Biochemist: The target is the molybdopterin synthase catalytic subunit from the Terrabacteria group: MRDSVIVAVNAEYVSADFPIRAGDEVALIPPVSGGAPGPDIDRDDDAYFRITDAPLDVAAMHDLVLRPEAGAVSVFSGVVRNNNLGREVDYLEYEAYPAMACKIMRQIAEEVRARWEVCAVAMHHRRGRLEIGEASVVIAVSSPHRREGIEACHYAIDRLKAIVPVWKKEVWADGEHWIEGSLTPQAEARGAD

The starting minibinder is: ESFEEAFKELVEFLSKILKDGSEEAREQAWRWFKMFMEANGIRDEEKIRRMFEKLVEIAKARQ

A model of the two together, with the target as the first chain:
Amino acid sequence: MRDSVIVAVNAEYVSADFPIRAGDEVALIPPVSGGAPGPDIDRDDDAYFRITDAPLDVAAMHDLVLRPEAGAVSVFSGVVRNNNLGREVDYLEYEAYPAMACKIMRQIAEEVRARWEVCAVAMHHRRGRLEIGEASVVIAVSSPHRREGIEACHYAIDRLKAIVPVWKKEVWADGEHWIEGSLTPQAEARGAD
Amino acid sequence: ESFEEAFKELVEFLSKILKDGSEEAREQAWRWFKMFMEANGIRDEEKIRRMFEKLVEIAKARQ
């Protein structure tokens, strides 16, 4: 039985619109997950780590992470404000790459579990157009006691902003666009200490 | 989702950013591209950079 193999030719998107040149290479990418799933990774399906075009449901995420052994649920909701850098913001538009975003969110949850005793972790990020007051991101963490959950939630949002492939565009009331280019691993990594 | 499909989606995502982005957007796109390629077993940075440079050229050509 053949495992899945990705041929990284310069290839499907580039060769359709882009001439292949001398020195271009075809690479075979080994299968990454053609075999048996890891223990808890496959149990954390799209319900826990999700990119969605729909409004985020804070109450549903709270309920999703409830566990009998958890005495606390900590939730962070990042919401659209009506201003930034002295400008009146009309709305936001998020671009995202869902497959990689969800994988990295799961990686962040693993980092959280290595540092704190938590019961469950969920992270949802909105894609598309967001109006003032809508949530762009919701993180929910359940834990035995409040400190672990609050600290884990703080860590998770900092990591999400540093490495998850989402890209924000602000549309100002006067029609200008501002593309946020300030997300760098170095700036966010200082907060991870 | 197959890695071919994931790669096509990555390229679509990065092309949007590269078309309208700043130098900071290009740097972030590079980091995400490199992360994706390394996660899929490609570790030769020169090869990854050549592939990324071709993506940048295509993004500039598309309107």

Structural biologist: All the structures and binding effects we discuss come from computer prediction, not laboratory measurement.

Biochemist: In the first round, is A6K/W32A predicted to bind more strongly than the starting design, our template?

Structural biologist: No, far more weakly, and without a reliable pose. The binder's Trp32 lies against the target's Val164, Pro165 and Trp167 and hydrogen-bonds to the Ile163 backbone. Alanine can replace neither its bulk nor its bond. Lysine may also crowd position 6, whose backbone bonds to the target's Tyr97.

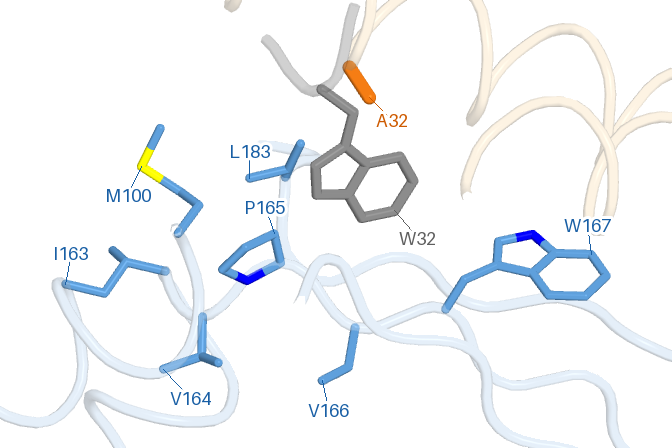
W32A beside target residues Ile163 to Trp167, with the old side chain gray, the new one orange and the target's residues blue. These views use one predicted model apiece and draw its polar contacts as dashes; only those that persist from model to model count as bonds in the text.

Biochemist: Is F3W/R50H a predicted upgrade?

Structural biologist: No, more of a sidegrade. In a shifted pose, binder position 3 trades the target's Ile6 for Pro30 and Val32, bonding to the latter's backbone. His50 lacks the salt bridge that Arg50 makes with the target's Glu25, so gain and loss may cancel.

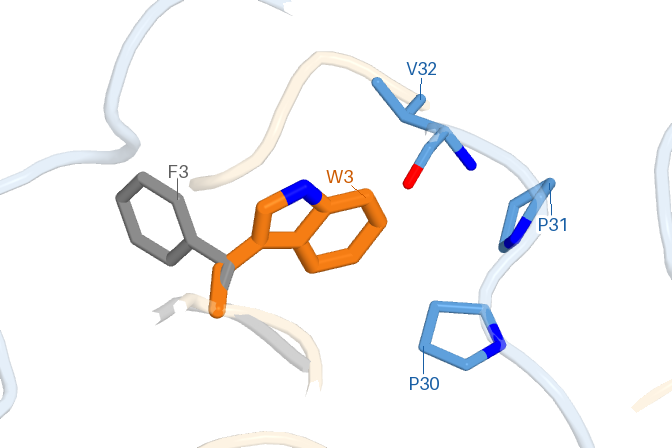
F3W near target Pro30, Pro31 and Val32, with the old binder overlaid on the new pose.

Biochemist: Would you expect R31L/F36I to loosen the binder's hold?

Structural biologist: Yes, it is predicted to loosen, and the pose becomes uncertain. The binder's Arg31 only grazes the target's Leu183, whereas its Phe36 rests on the target's Tyr97. Losing that aromatic pairing is a plausible cause, though the edits aren't separated.

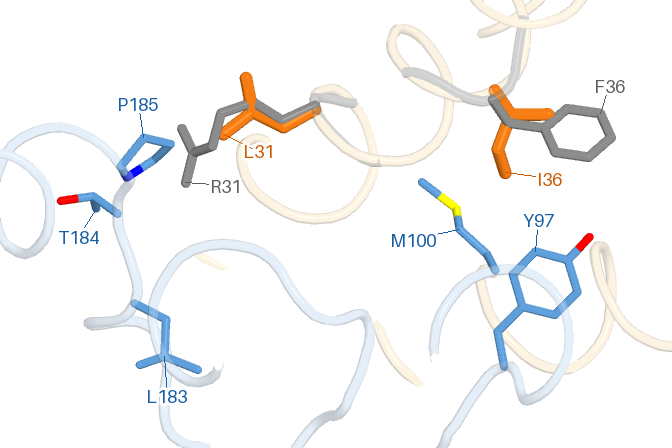
R31L/F36I overlaid on the earlier pose, with target Tyr97, Met100 and Leu183.

Biochemist: Does I17V/Q28K show enhanced affinity in the model?

Structural biologist: Yes, enhanced, and it becomes the template. The smaller Val17 keeps its contact with the target's Trp167, while position 28 moves from that ring to bond with the target's Lys161 backbone, a good partner for lysine's amine. As the pose shifts, the binder's Phe13 gains Val166 and its Asp20 gains Trp167, though its Met35 leaves Met100.

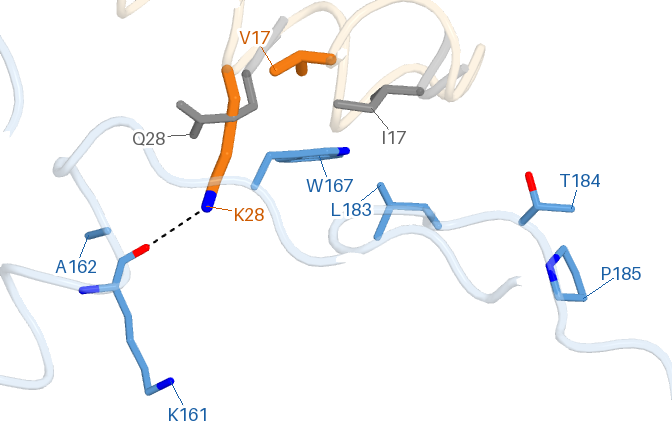
I17V/Q28K with target Lys161, Ala162 and Trp167.

Biochemist: Compared with that template, does D20Y/I58Y improve predicted binding?

Structural biologist: No, it declines sharply. Tyr20 adds the target's Trp178 to its Trp167 contact, and position 58, previously free of the target, reaches Val9 and Ala11. But the binder moves and its Trp32 loses Trp167. The added rings may pull it off a more valuable contact.

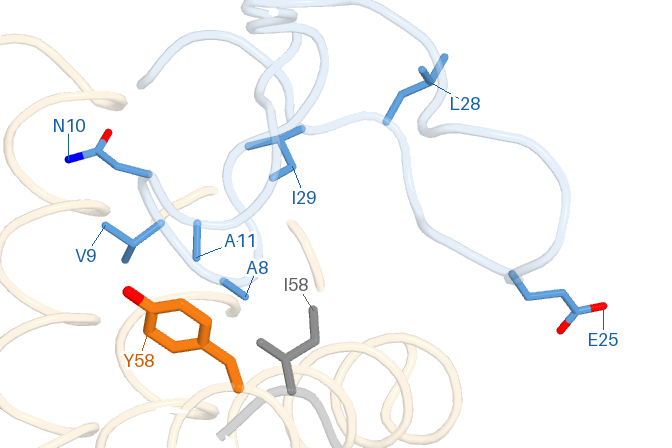
I58Y with target Val9, Asn10 and Ala11.

Biochemist: Is E1Q/R43H a stronger binder by prediction?

Structural biologist: Yes, stronger, so both edits join the template. The binder's Glu1 just brushes the target's Ala99, and Gln1 has no lasting contact, nor does either residue at loop position 43. The pose shifts, but the contacts don't explain the gain.

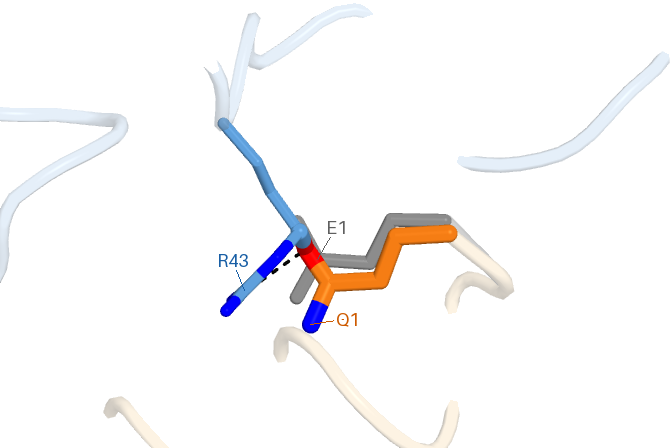
E1Q and the target's Arg43, with the old binder overlaid on the new pose.

Biochemist: Does the model make A6F/W32L an upgrade?

Structural biologist: No, a severe downgrade, with no dependable pose. The binder's Trp32 now covers the target's Met100 as well. Leucine is hydrophobic, but has neither the broad ring nor the NH that bonds to Ile163. Again position 6 grows at the same time, so the blame can't be divided.

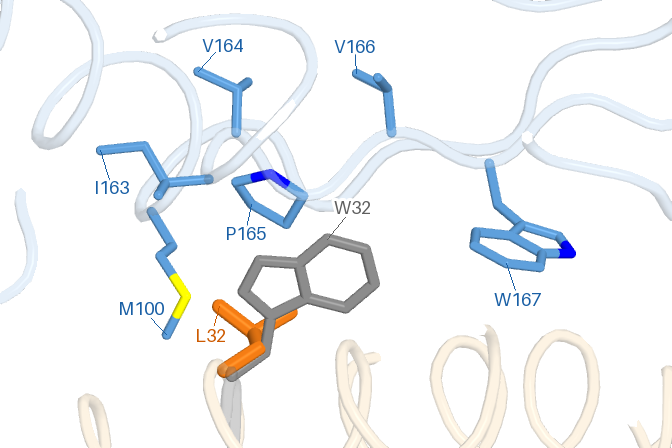
W32L overlaid on the earlier pose, with target Met100 and Ile163 to Trp167.

Biochemist: Should we expect F3Y/W32E to loosen the hold?

Structural biologist: Yes, the predicted hold loosens greatly, and the binder finds no clear placement. Its Phe3 has no stable target contact in this template, while Glu32 would put a charge on a nonpolar patch. With Ala6 intact this time, losing Trp32 looks like the common cause.

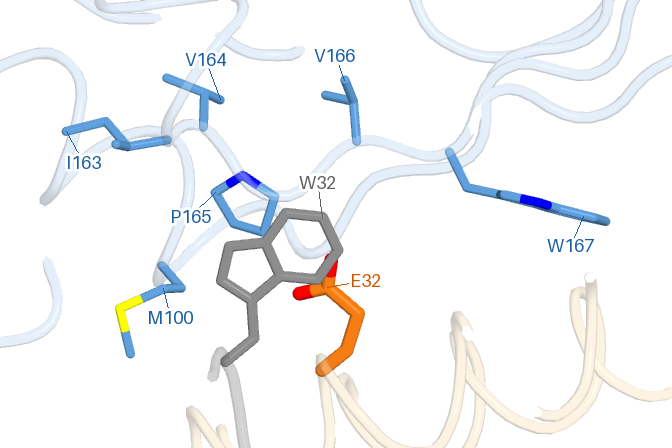
W32E with target Met100 and Ile163 to Trp167.

Biochemist: Is computed affinity enhanced by E24S/A25F?

Structural biologist: No, greatly diminished, with the pose unresolved. The binder's Glu24 only skims the target's Trp167 and Glu180, but its Ala25 sits directly against Trp167. A phenyl ring probably doesn't fit where that methyl group does.

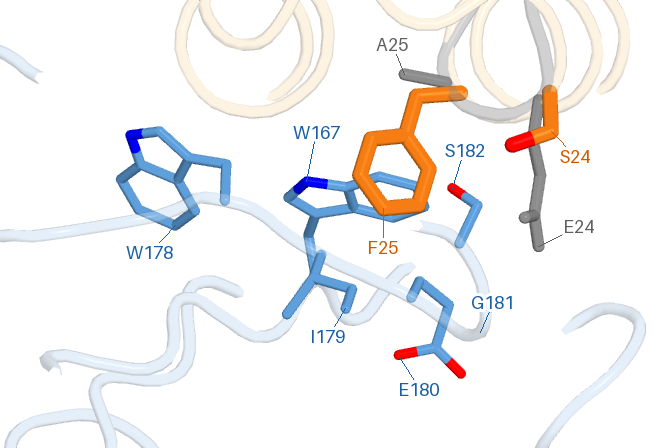
E24S/A25F overlaid on the earlier pose, with target Trp167 and Trp178 to Ser182.

Biochemist: Against the template, does F3M/D20L improve modelled binding?

Structural biologist: No, it falls steeply. Met3 reaches the target's Pro30 and Pro37, and the binder's Phe7 picks up Ile29. Position 20 keeps the target's Trp167 and swaps Trp178 for Ile179. In this altered pose, however, the binder's Lys16 comes off Glu95 and its Trp32 off Met100, which may outweigh the additions.

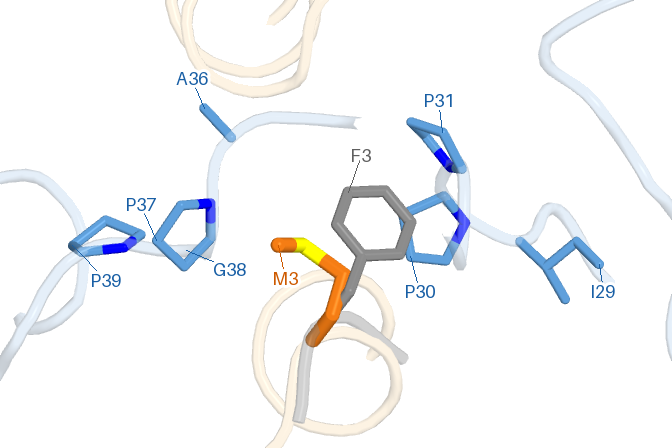
F3M with target Ile29, Pro30 and Pro37.

Biochemist: Is F3M/K54M predicted to be a stronger binder?

Structural biologist: No, equivalent. The pose moves, and two binder positions without steady contacts gain some: Met3 meets the target's Pro31, and Met54 its Val7, Ala16 and Ile20. The binder's Glu4 also reaches Pro30, all for no net benefit. Since F3M is tolerated here, D20L is the likelier cause of the previous drop.

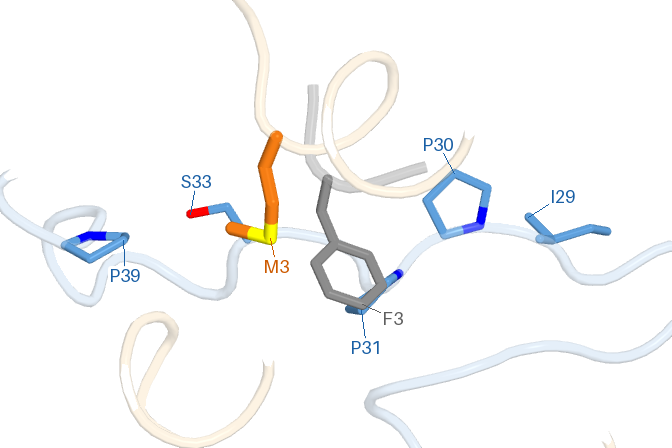
F3M with target Pro30, Pro31 and Ser33.

Biochemist: Does K8M/A25E come out as an upgrade?

Structural biologist: No, a large predicted downgrade, without a trustworthy pose. The binder's Lys8 has no regular target partner, so suspicion falls on position 25. Glutamate, like phenylalanine, is larger than alanine, which suggests there is little room against the target's Trp167.

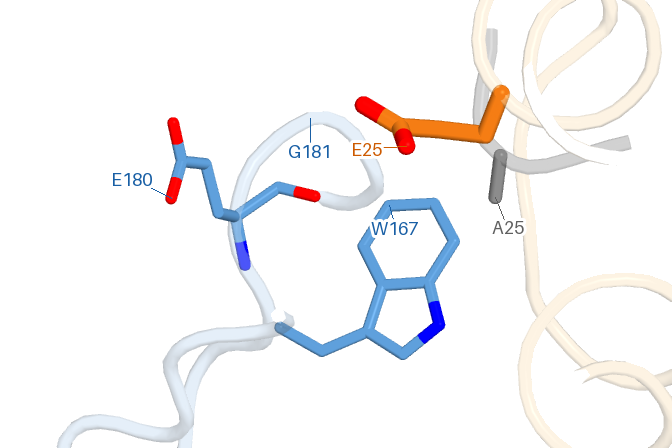
A25E with target Trp167, Glu180 and Gly181.

Biochemist: Would you expect F13Q/I58T to loosen the hold?

Structural biologist: Yes, it loosens drastically in the model, leaving no convincing pose. The binder's Phe13 spans two target stretches, Glu95 to Tyr97 and Pro165 to Trp167, and a polar glutamine seems a poor substitute for that ring. Its Ile58 makes no steady target contact, though threonine there could weaken the third helix.

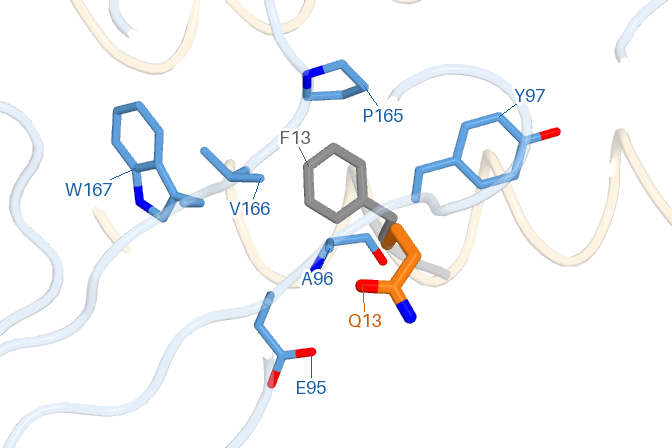
F13Q overlaid on the earlier pose, with target Glu95 to Tyr97 and Pro165 to Trp167.

Biochemist: Does V17Y/R31M enhance predicted affinity?

Structural biologist: No, it is diminished. Tyr17 keeps the target's Trp167 and adds Ile179, while position 31 goes from grazing the target's Ala162 to resting on Ile163. But the binder shifts, its Asp20 and Ala25 lose Trp167, and its Lys16 loses Glu95. The bulky tyrosine may be wedging its neighbours away.

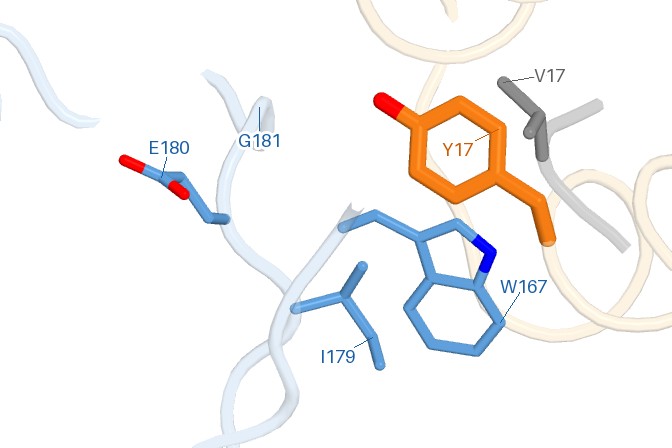
V17Y with target Trp167, Ile179 and Glu180.

Biochemist: Relative to the template, does S22T/R31M improve computed binding?

Structural biologist: Yes, it improves, and both edits enter the template. Where the binder's loop residue Ser22 has no lasting contact, Thr22 bonds to the target's Gly181 backbone and touches Ser182. Met31 again lays its nonpolar chain on Ile163. With the shift in pose, the binder's Lys28 gains a bond to the Ala162 backbone and its Met35 regains Met100. Neither edit is isolated, but this points to V17Y as the previous round's problem.

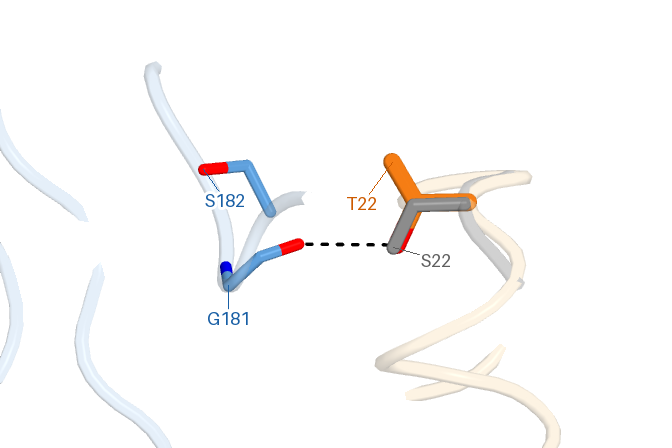
S22T by target Gly181 and Ser182, with the old binder overlaid on the new pose.

Biochemist: Is L10I/Q63R modelled as a stronger binder?

Structural biologist: No, equivalent. Ile10 lies on the target's Tyr97 as Leu10 does, so either aliphatic shape seems to serve, and a change of pose brings the binder's Phe36 onto that ring too. Neither residue at position 63 engages the target.

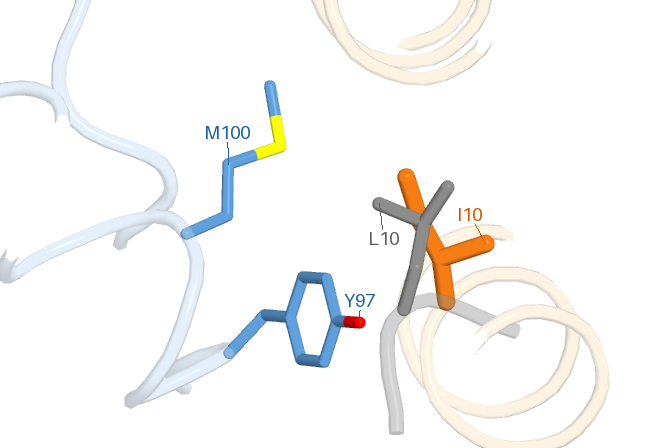
L10I with target Tyr97 and Met100.

Biochemist: Is K8S/K54R a predicted upgrade?

Structural biologist: No, a sidegrade. Neither binder lysine has a steady target contact. After a shift in pose, Ser8 touches the target's Asn10 and Arg54 brushes Phe18 and Pro19, apparently too little to matter.

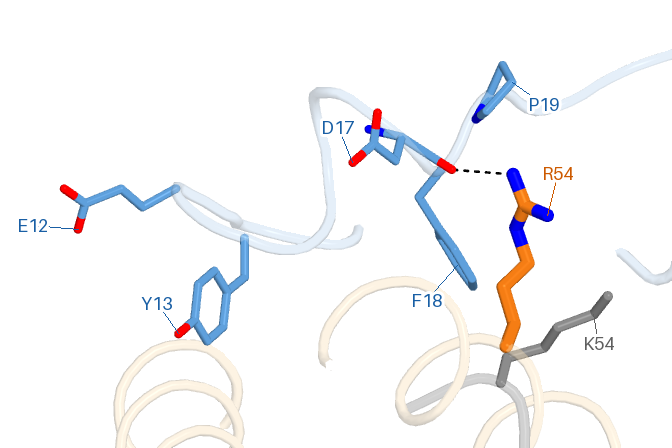
K54R with target Tyr13, Phe18 and Pro19.

Biochemist: Which design is best overall?

Structural biologist: The one carrying E1Q/I17V/S22T/Q28K/R31M/R43H, predicted to bind far better than the starting design, with a confidently modelled interface: QSFEEAFKELVEFLSKVLKDGTEEAREKAWMWFKMFMEANGIHDEEKIRRMFEKLVEIAKARQ

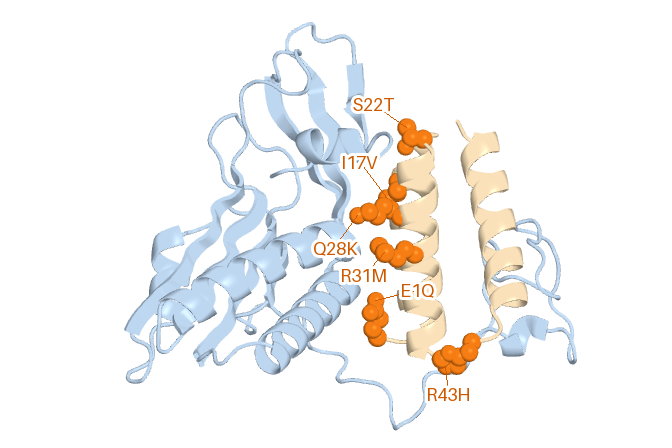
The final complex, with the target pale blue, the binder pale orange and the side chains that differ from the start as orange spheres.

Biochemist: So what does this target want from a binder?

Structural biologist: The predictions favor two aromatic anchors on the binder. Phe13 bridges the target's Glu95 to Tyr97 and Pro165 to Trp167, and Trp32 covers Met100, Val164, Pro165 and Trp167 while bonding to the Ile163 backbone. Around the target's Trp167, they favor compact binder residues: Val17, Ala25 and Asp20, which hydrogen-bonds to it.

Nonpolar binder side chains extend the patch, with leucine or isoleucine at 10 on Tyr97, Met31 on Ile163, and Met35 and Phe36 on Met100. Polar ones secure its edges: Lys16 forms a salt bridge with the target's Glu95, Lys28 bonds to the backbone of Lys161 and Ala162, and Thr22 and Glu24 bond to that of Gly181 and Ser182.

Since every edit comes paired, individual roles remain inferences. Still, the predictions argue against replacing either anchor or Phe36, enlarging positions 17 or 25, or putting a large hydrophobic residue at 20. Extra contacts from binder positions 3, 8 and 54 bring no predicted gain, so keeping the binder seated around the target's Trp167 appears to matter more than reaching further.